The starting design is a nanobody that sits against a largely helical, hydrophobic site on an SCP-2 family sterol carrier protein from Halomonas. Every structure and effect described here is computed rather than measured.

Target: MTPSTLDKLQTRFDAQAASGMDEVFQFHFSDANSHYLVVKDGSLAVEEGEHDAPSVTLKMSTDTLKGVMNGEINGMTAFMTGKLKATGNVMLATKLGSLFPVG

Starting design: DVQLVESGGGLVQPGGSLRLSCAYSGSTSNILAVDWYRQAPGKERELVAGISRLTSFGADSTNYADSVKGRFTISRDSAKNTVYLQMNSLKPEDTAVYYCNAKVYLRGGVYNYWGQGTQVTVSS

Folding the sequences together gives this model.
């Protein structure tokens, strides 16, 4: 998918939930350019490309990202079936709910 | 290690309701997902409902077997280390032993932990 999916995620960012964090979420898409999220001290930066030392790397298609964002795809099911792959500090992926709440 | 204890099973009439609890303990910070399965006599164990912490944007992501969708609701209370299965509009075909399963991330892999099961019987 497109940067528009990440733009939607960015508008949902909860700076208070990100207080005290210093983490990088690297996204590798099978069908789009890589992007990473820098979450530091309650702020978020979204950058295109590859970070030198990401905290966690998440690999998926943009359709899978849309599906987990919309609640249409169970994230654990995606992980177990290979639609979503995670390396590094995989448990950071469990923090995405508090960082990017639904409204 | 993760330990799972199911409770809340019992005998109930058709159309009734039950709430199952799965209390988890041990190394719980690495739990990625908790699922409910059921197994009726002579049948294969089947997934009933699941709740995932992994990539759960906004709220935990859930899924349900078609046979229970709209009647069962899975939820999580992380303060109590408990996952619930609210079962409404129960039917005789929901009779089974219900098992809690936790998927735990350890050393680059996913491990499954199972509870002992709790019997649900839907009968007049």
């Amino acid at each position: 998918m497109t940067p528009s999916t990440l733009d939607k995620l960015q508008t949902r960012f909860d700076a208070q939930a990100a207080s005290g964090m210093d983490e990088v979420f690297q996204f590798h898409f099978s069908d789009a350019n890589s992007h990473y999220l820098v979450v530091k001290d309650g702020s978020l930066a979204v950058e295109e490309g590859e970070h030198d030392a990401p905290s966690v790397t998440l690999k998926m298609s943009t359709d899978t990202l849309k599906g987990v964002m919309n609640g249409e795809i169970n994230g654990m099911t995606a992980f177990m079936t290979g639609k979503l792959k995670a390396t590094g500090n995989v448990m950071l992926a469990t923090k995405l709910g508090s960082l990017f709440p639904v409204g | 290690d993760v330990q799972l204890v199911e409770s809340g099973g019992g005998l109930v009439q058709p159309g009734g309701s039950l709430r199952l609890s799965c209390a988890y303990s041990g190394s719980t910070s690495n739990i990625l997902a908790v699922d409910w399965y059921r197994q009726a006599p002579g049948k294969e164990r089947e997934l009933v409902a699941g709740i995932s912490r992994l990539t759960s944007f906004g709220a935990d992501s859930t899924n349900y077997a078609d046979s229970v969708k709209g009647r069962f609701t899975i939820s999580r209370d992380s303060a109590k280390n408990t996952v619930y299965l609210q079962m409404n509009s129960l039917k005789p075909e929901d009779t089974a032993v219900y098992y809690c399963n936790a998927k735990v991330y350890l050393r680059g892999g996913v491990y499954n932990y199972w509870g002992q099961g709790t019997q649900v019987t839907v009968s007049s």

Residues are numbered sequentially along each chain, not by an antibody scheme. The binder's CDR2 loop supplies much of the interface. Its L54 lies against target M76, F79 and A93, its F57 nestles among target L9, L65, V68, M69, L96 and F100, and its backbone hydrogen-bonds to the target's at A93, G97 and F100. CDR1 and CDR3 cover target M76, M80 and M91. Each candidate mutates the working design, meaning the best one so far.

How does predicted affinity change with S52G?

Prediction: It falls. Serine rests on target M76 and hydrogen-bonds to its backbone, whereas the glycine variant cannot be placed reliably. Removing the side chain may cost packing or leave CDR2 too flexible.

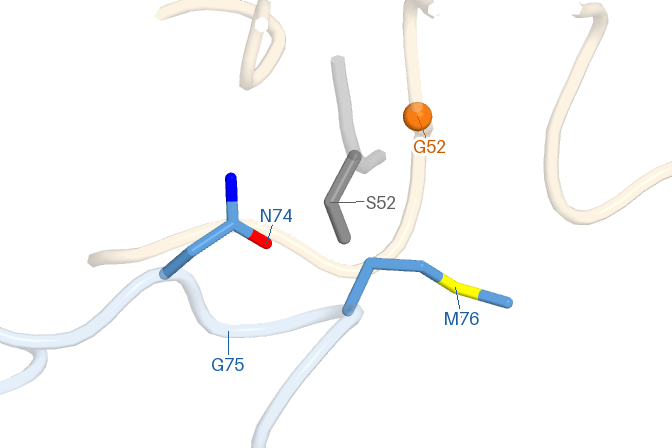
S52G beside target N74, G75 and M76, with the old side chain gray, the new orange and target residues blue. These views use one predicted model apiece and draw its polar contacts as dashes; the text goes by what most predictions agree on, which may be fewer bonds.

If the L54F variant were made, would it be expected to lose grip on the target?

Prediction: No, its grip would tighten. The ring keeps leucine's contacts with target M76, F79 and A93, leaves G75, and reaches V90 and T94. Hydrogen bonds from binder S52 and G58 disappear while T55 gains one, so fuller hydrophobic packing seems to outweigh the losses. L54F joins the working design.

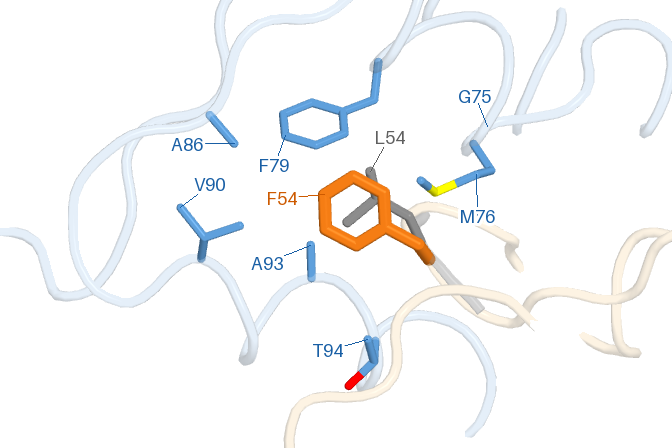
L54F among target M76, F79, V90, A93 and T94.

Does S52D with F54L weaken or strengthen the modelled association?

Prediction: It weakens it greatly. Binder S52 and F54 both lean on target M76, and no dependable pose emerges after the change. Restoring leucine gives up the previous gain, and a charge beside methionine may add to the cost.

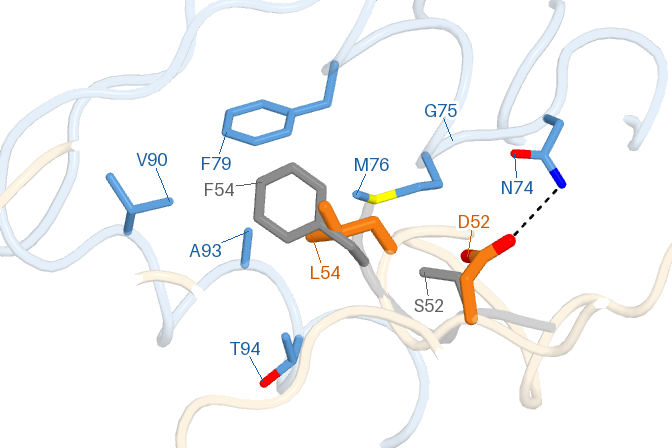
S52D and F54L near target N74, M76, F79 and V90.

What happens to predicted binding if we go with S56T and Y105T?

Prediction: It gets much weaker. Beforehand, the S56 backbone bonds to target G97, and Y105 in CDR3 covers target V90 and M91. The candidate's placement is uncertain, and either branching at 56 or losing the ring at 105 could be responsible.

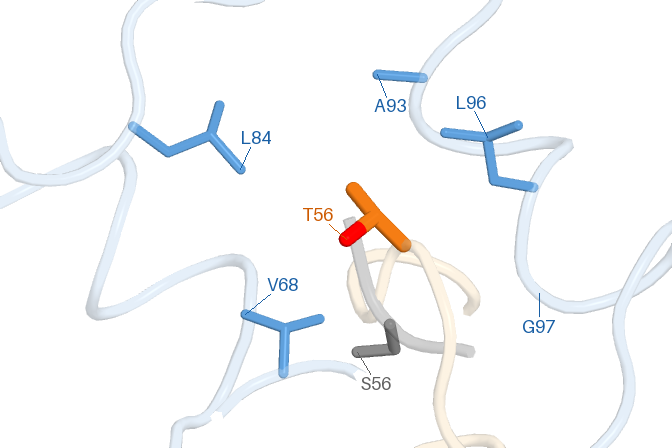
S56T near target V68, L96 and G97.

Is T55R computed to be affinity-enhancing, affinity-reducing or neutral?

Prediction: Strongly affinity-reducing. Threonine touches target L84 and hydrogen-bonds to the backbone at G75 and A93. Arginine yields no trustworthy pose, plausibly because a long, charged side chain suits these nonpolar surroundings poorly.

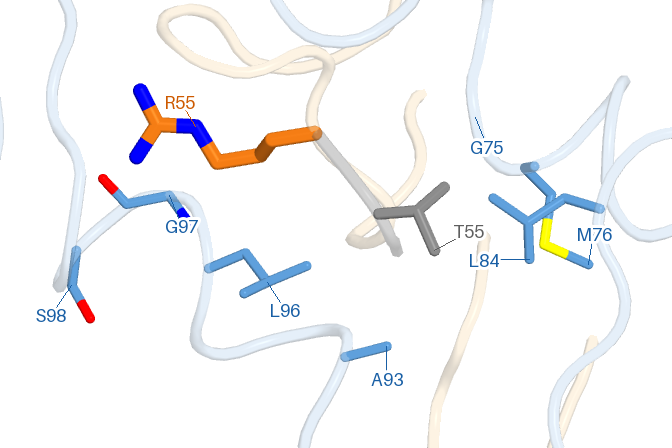
T55R overlaid on the working design's pose, near target G75, L84, A93 and L96.

What change in predicted affinity results from R53W with T55F?

Prediction: It rises sharply. Binder W53 settles against target T94, which arginine only grazed. F55 keeps the backbone bond to target A93 and extends beyond L84 to M60, V68 and L96, while binder G58 regains its bond to target F100. Filling a hydrophobic pocket is a likely explanation, although neither mutation is tested alone. Both are carried forward.

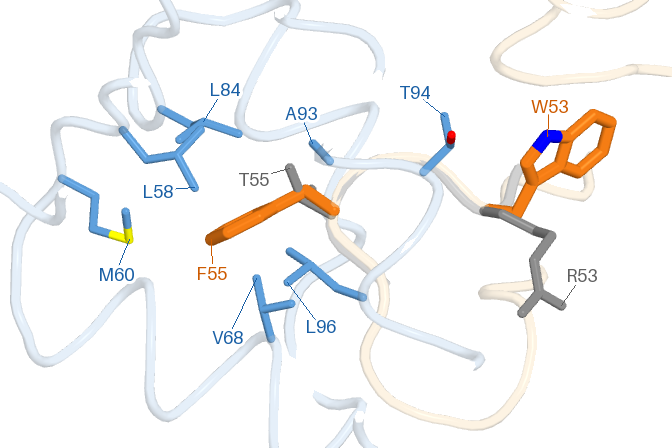
R53W and T55F with target M60, V68, L84, T94 and L96.

Would a G58Y variant be expected to lose its hold on the target?

Prediction: Yes, its hold would loosen. Tyrosine finds new contacts at target M69, N70, G71 and V102, but glycine's backbone bond to target F100 goes, as does the bond from binder F57 to target R12. Glycine may permit a loop shape worth more than the added contacts.

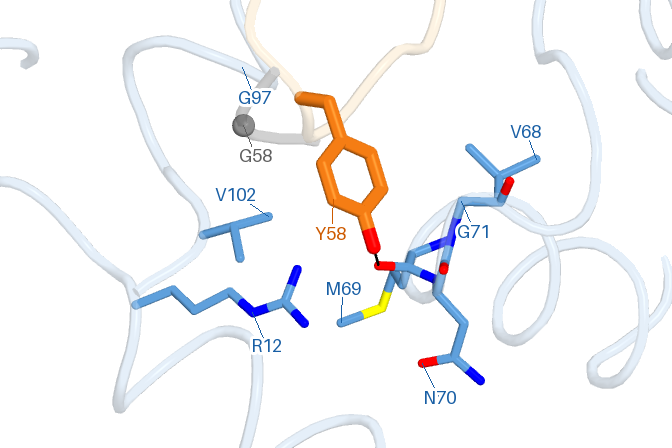
G58Y near target R12, M69, N70, G71 and V102.

Does S29A strengthen or weaken the predicted association?

Prediction: It does neither. Serine and alanine alike only brush target M91 from CDR1, so the hydroxyl appears to matter little. The working design keeps S29.

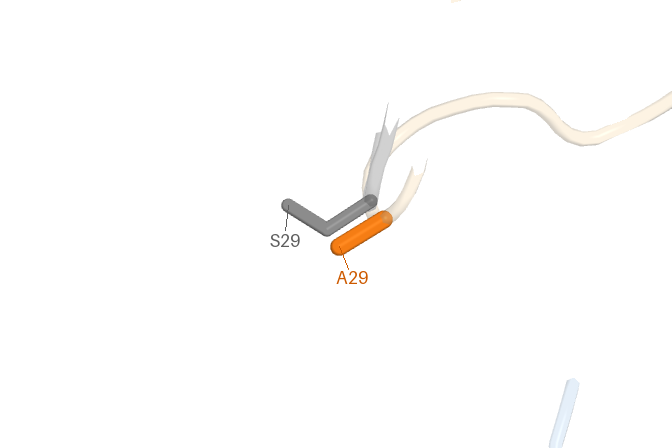
S29A, with no target residue close enough to draw.

How does modelled binding respond if we choose F54Y and F55L?

Prediction: It becomes far weaker. Y54 retains phenylalanine's neighbours and adds a hydrogen bond to the backbone of target V90. L55 picks up target L58 but loses M60, V68 and L96. An underfilled pocket, the cost of burying a hydroxyl, or both could explain the drop.

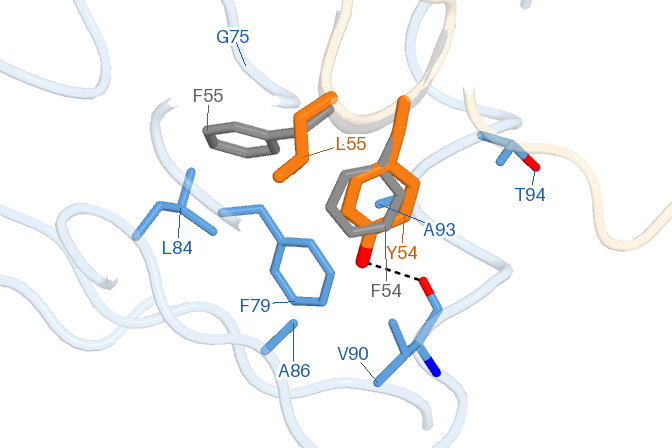
F54Y and F55L among target F79, L84, V90 and A93.

Should F57H be classed as enhancing, reducing or neutral for predicted affinity?

Prediction: Affinity-reducing. Phenylalanine occupies the hydrophobic cluster around target L9, L65, L96 and F100, whereas histidine lies against M69, N70, G71 and V102. Binder S56 also loses its bond to target G97. The more polar ring seems less able to anchor the loop.

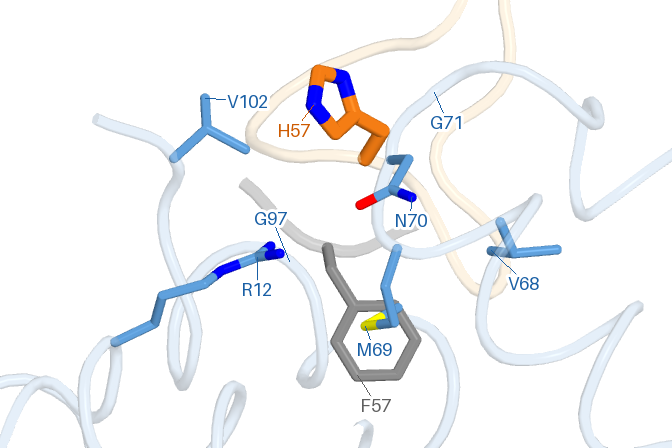
F57H near target M69, N70, G71 and V102.

Where does S52W take predicted affinity?

Prediction: It falls steeply. Tryptophan keeps serine's contact with target M76 and adds N74, but binder F57 loses its bond to target R12. Together with the glycine result, this suggests that a small side chain here supports the loop without crowding it.

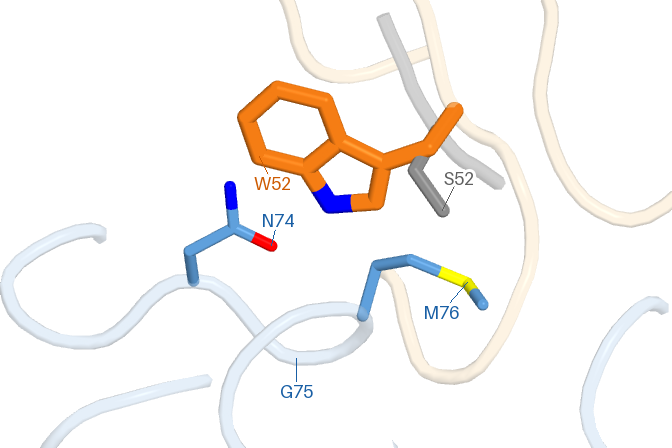
S52W beside target N74, G75 and M76.

If N30G were made, would the binder's modelled grip slacken?

Prediction: No, it would stay about the same. This CDR1 position only skims target M91 with either residue, leaving little to gain or lose. The mutation is not kept.

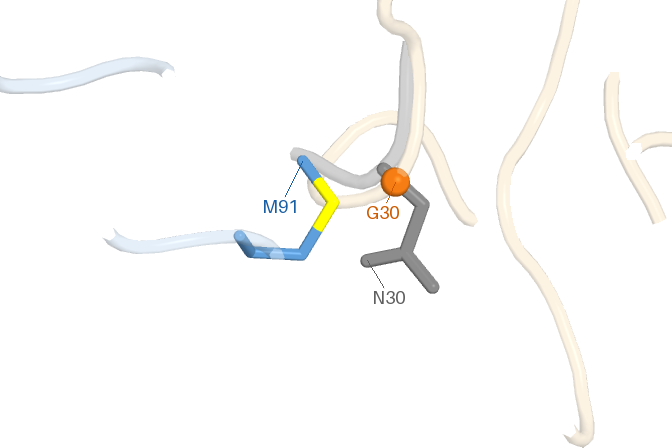
N30G near target M91.

Does L32F weaken or strengthen the computed association with the target?

Prediction: It weakens it markedly. Both side chains lie on target M76 and M91. Elsewhere, binder V110 leaves target M76, and binder F54 loses target T94 while gaining a backbone bond to M76. The larger ring may nudge neighbouring loops out of place.

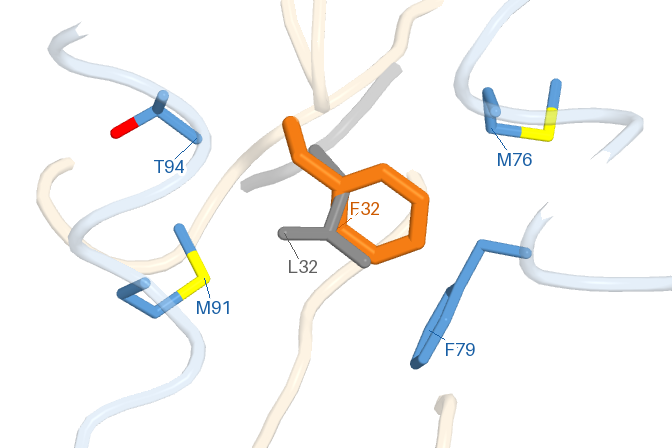
L32F among target M76, F79, M91 and T94.

What becomes of predicted binding with N30E and S56L?

Prediction: It gets much weaker. Position 30 remains at the fringe of target M91, position 56 keeps its backbone bond to target G97, and binder S61 even gains a hydrogen bond to target N74. The contacts do not explain this result.

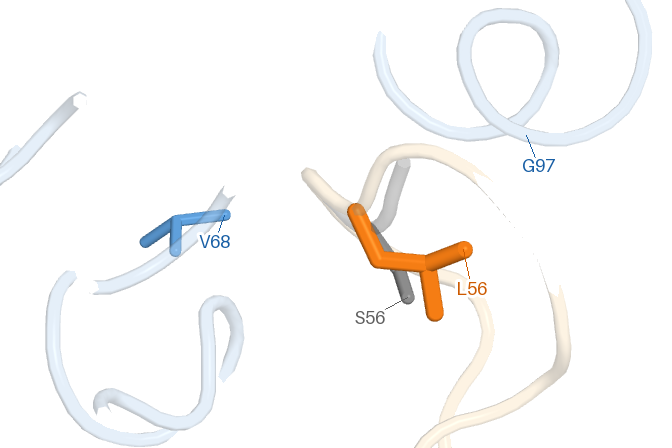
S56L near target V68 and G97.

Does I31V count as enhancing, reducing or neutral for computed affinity?

Prediction: Neutral. Either residue makes only glancing contact with target M91. Binder F54 slips away from target T94 without evident cost, and the working design retains I31.

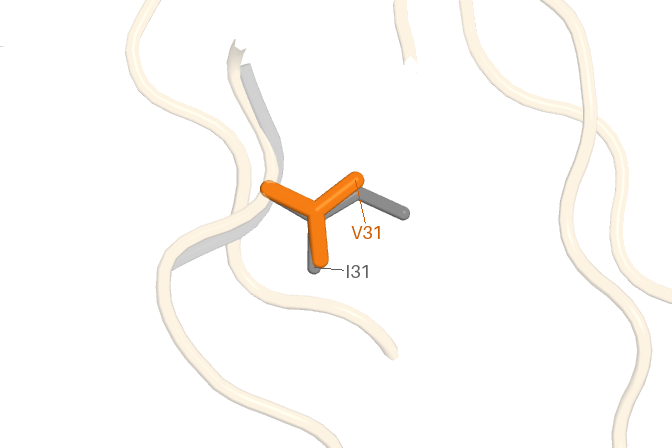
I31V, with no target residue within drawing range.

How is predicted affinity affected by G58V with V110Y?

Prediction: It drops a long way. V58 lacks glycine's backbone bond to target F100 and hardly meets the target at all. In CDR3, Y110 exchanges valine's contacts with target M76 and M80 for F79. Either change could contribute.

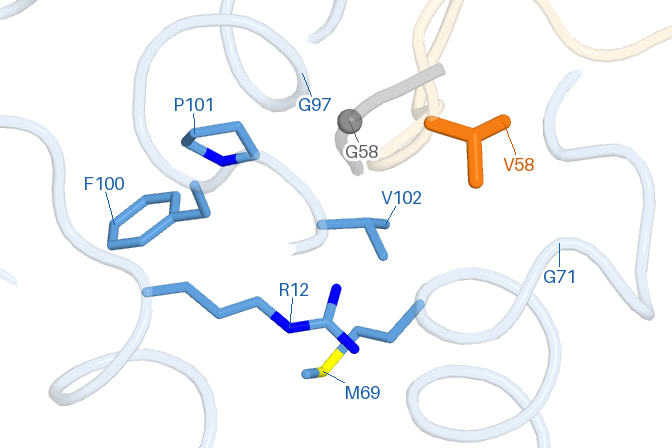
G58V near target M69, G97, F100 and V102.

Would a candidate carrying S56V and F57E be expected to lose grip?

Prediction: Yes, its grip would loosen considerably. In the working design, S56 bonds to target G97 and F57 fills its hydrophobic cluster, but this candidate has no reliable placement. A carboxylate would probably be costly to bury there, though valine may also disturb the loop.

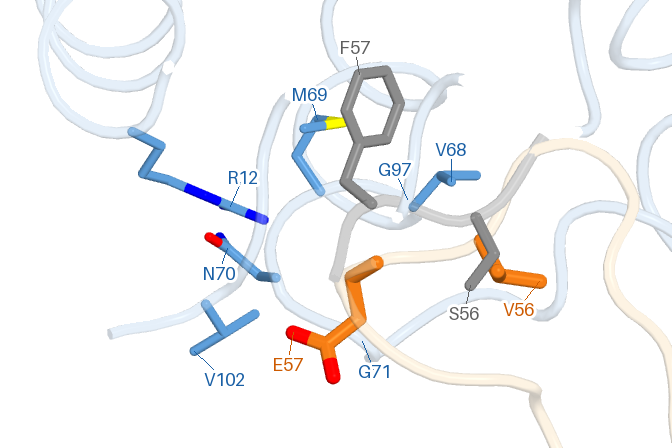
S56V and F57E near target R12, V68, M69 and G97.

The best design overall carries R53W, L54F and T55F. It is predicted to bind far better than the start, with moderate confidence in its modelled interface.

Final design: DVQLVESGGGLVQPGGSLRLSCAYSGSTSNILAVDWYRQAPGKERELVAGISWFFSFGADSTNYADSVKGRFTISRDSAKNTVYLQMNSLKPEDTAVYYCNAKVYLRGGVYNYWGQGTQVTVSS

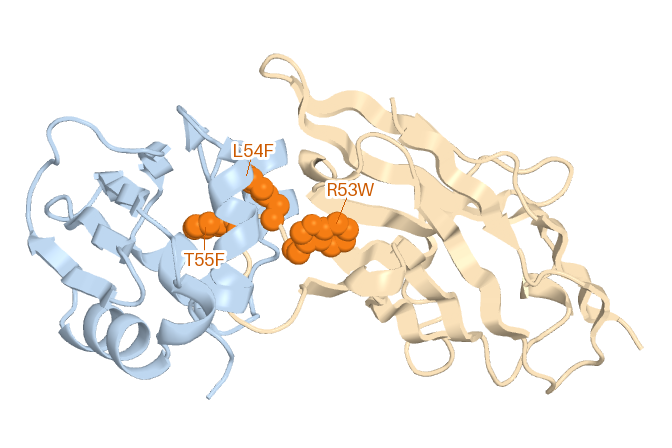
The final complex, with the target pale blue, the binder pale orange and the side chains changed from the start as orange spheres.

For this target, the predictions favor a CDR2 loop that presents nonpolar aromatic rings: F54 against target M76, F79 and V90, F55 against M60, V68, L84 and L96, and F57 against L9, L65, M69 and F100. Binder W53 accompanies them on target T94, though its own contribution is unknown.

Around those rings, they favor small residues: serine at 52, and S56 and G58, whose backbones bond to target G97 and F100. The evidence for S56 comes only from paired mutations, as does that for Y105 and V110, which join L32 in giving hydrophobic cover to the target's methionines. The modest changes tried alone at binder positions 29 to 31 make little difference.

The predictions argue against charged or more polar side chains at 55 and 57, and against extra bulk at 32, 52 and 58, even when the substitution brings new contacts.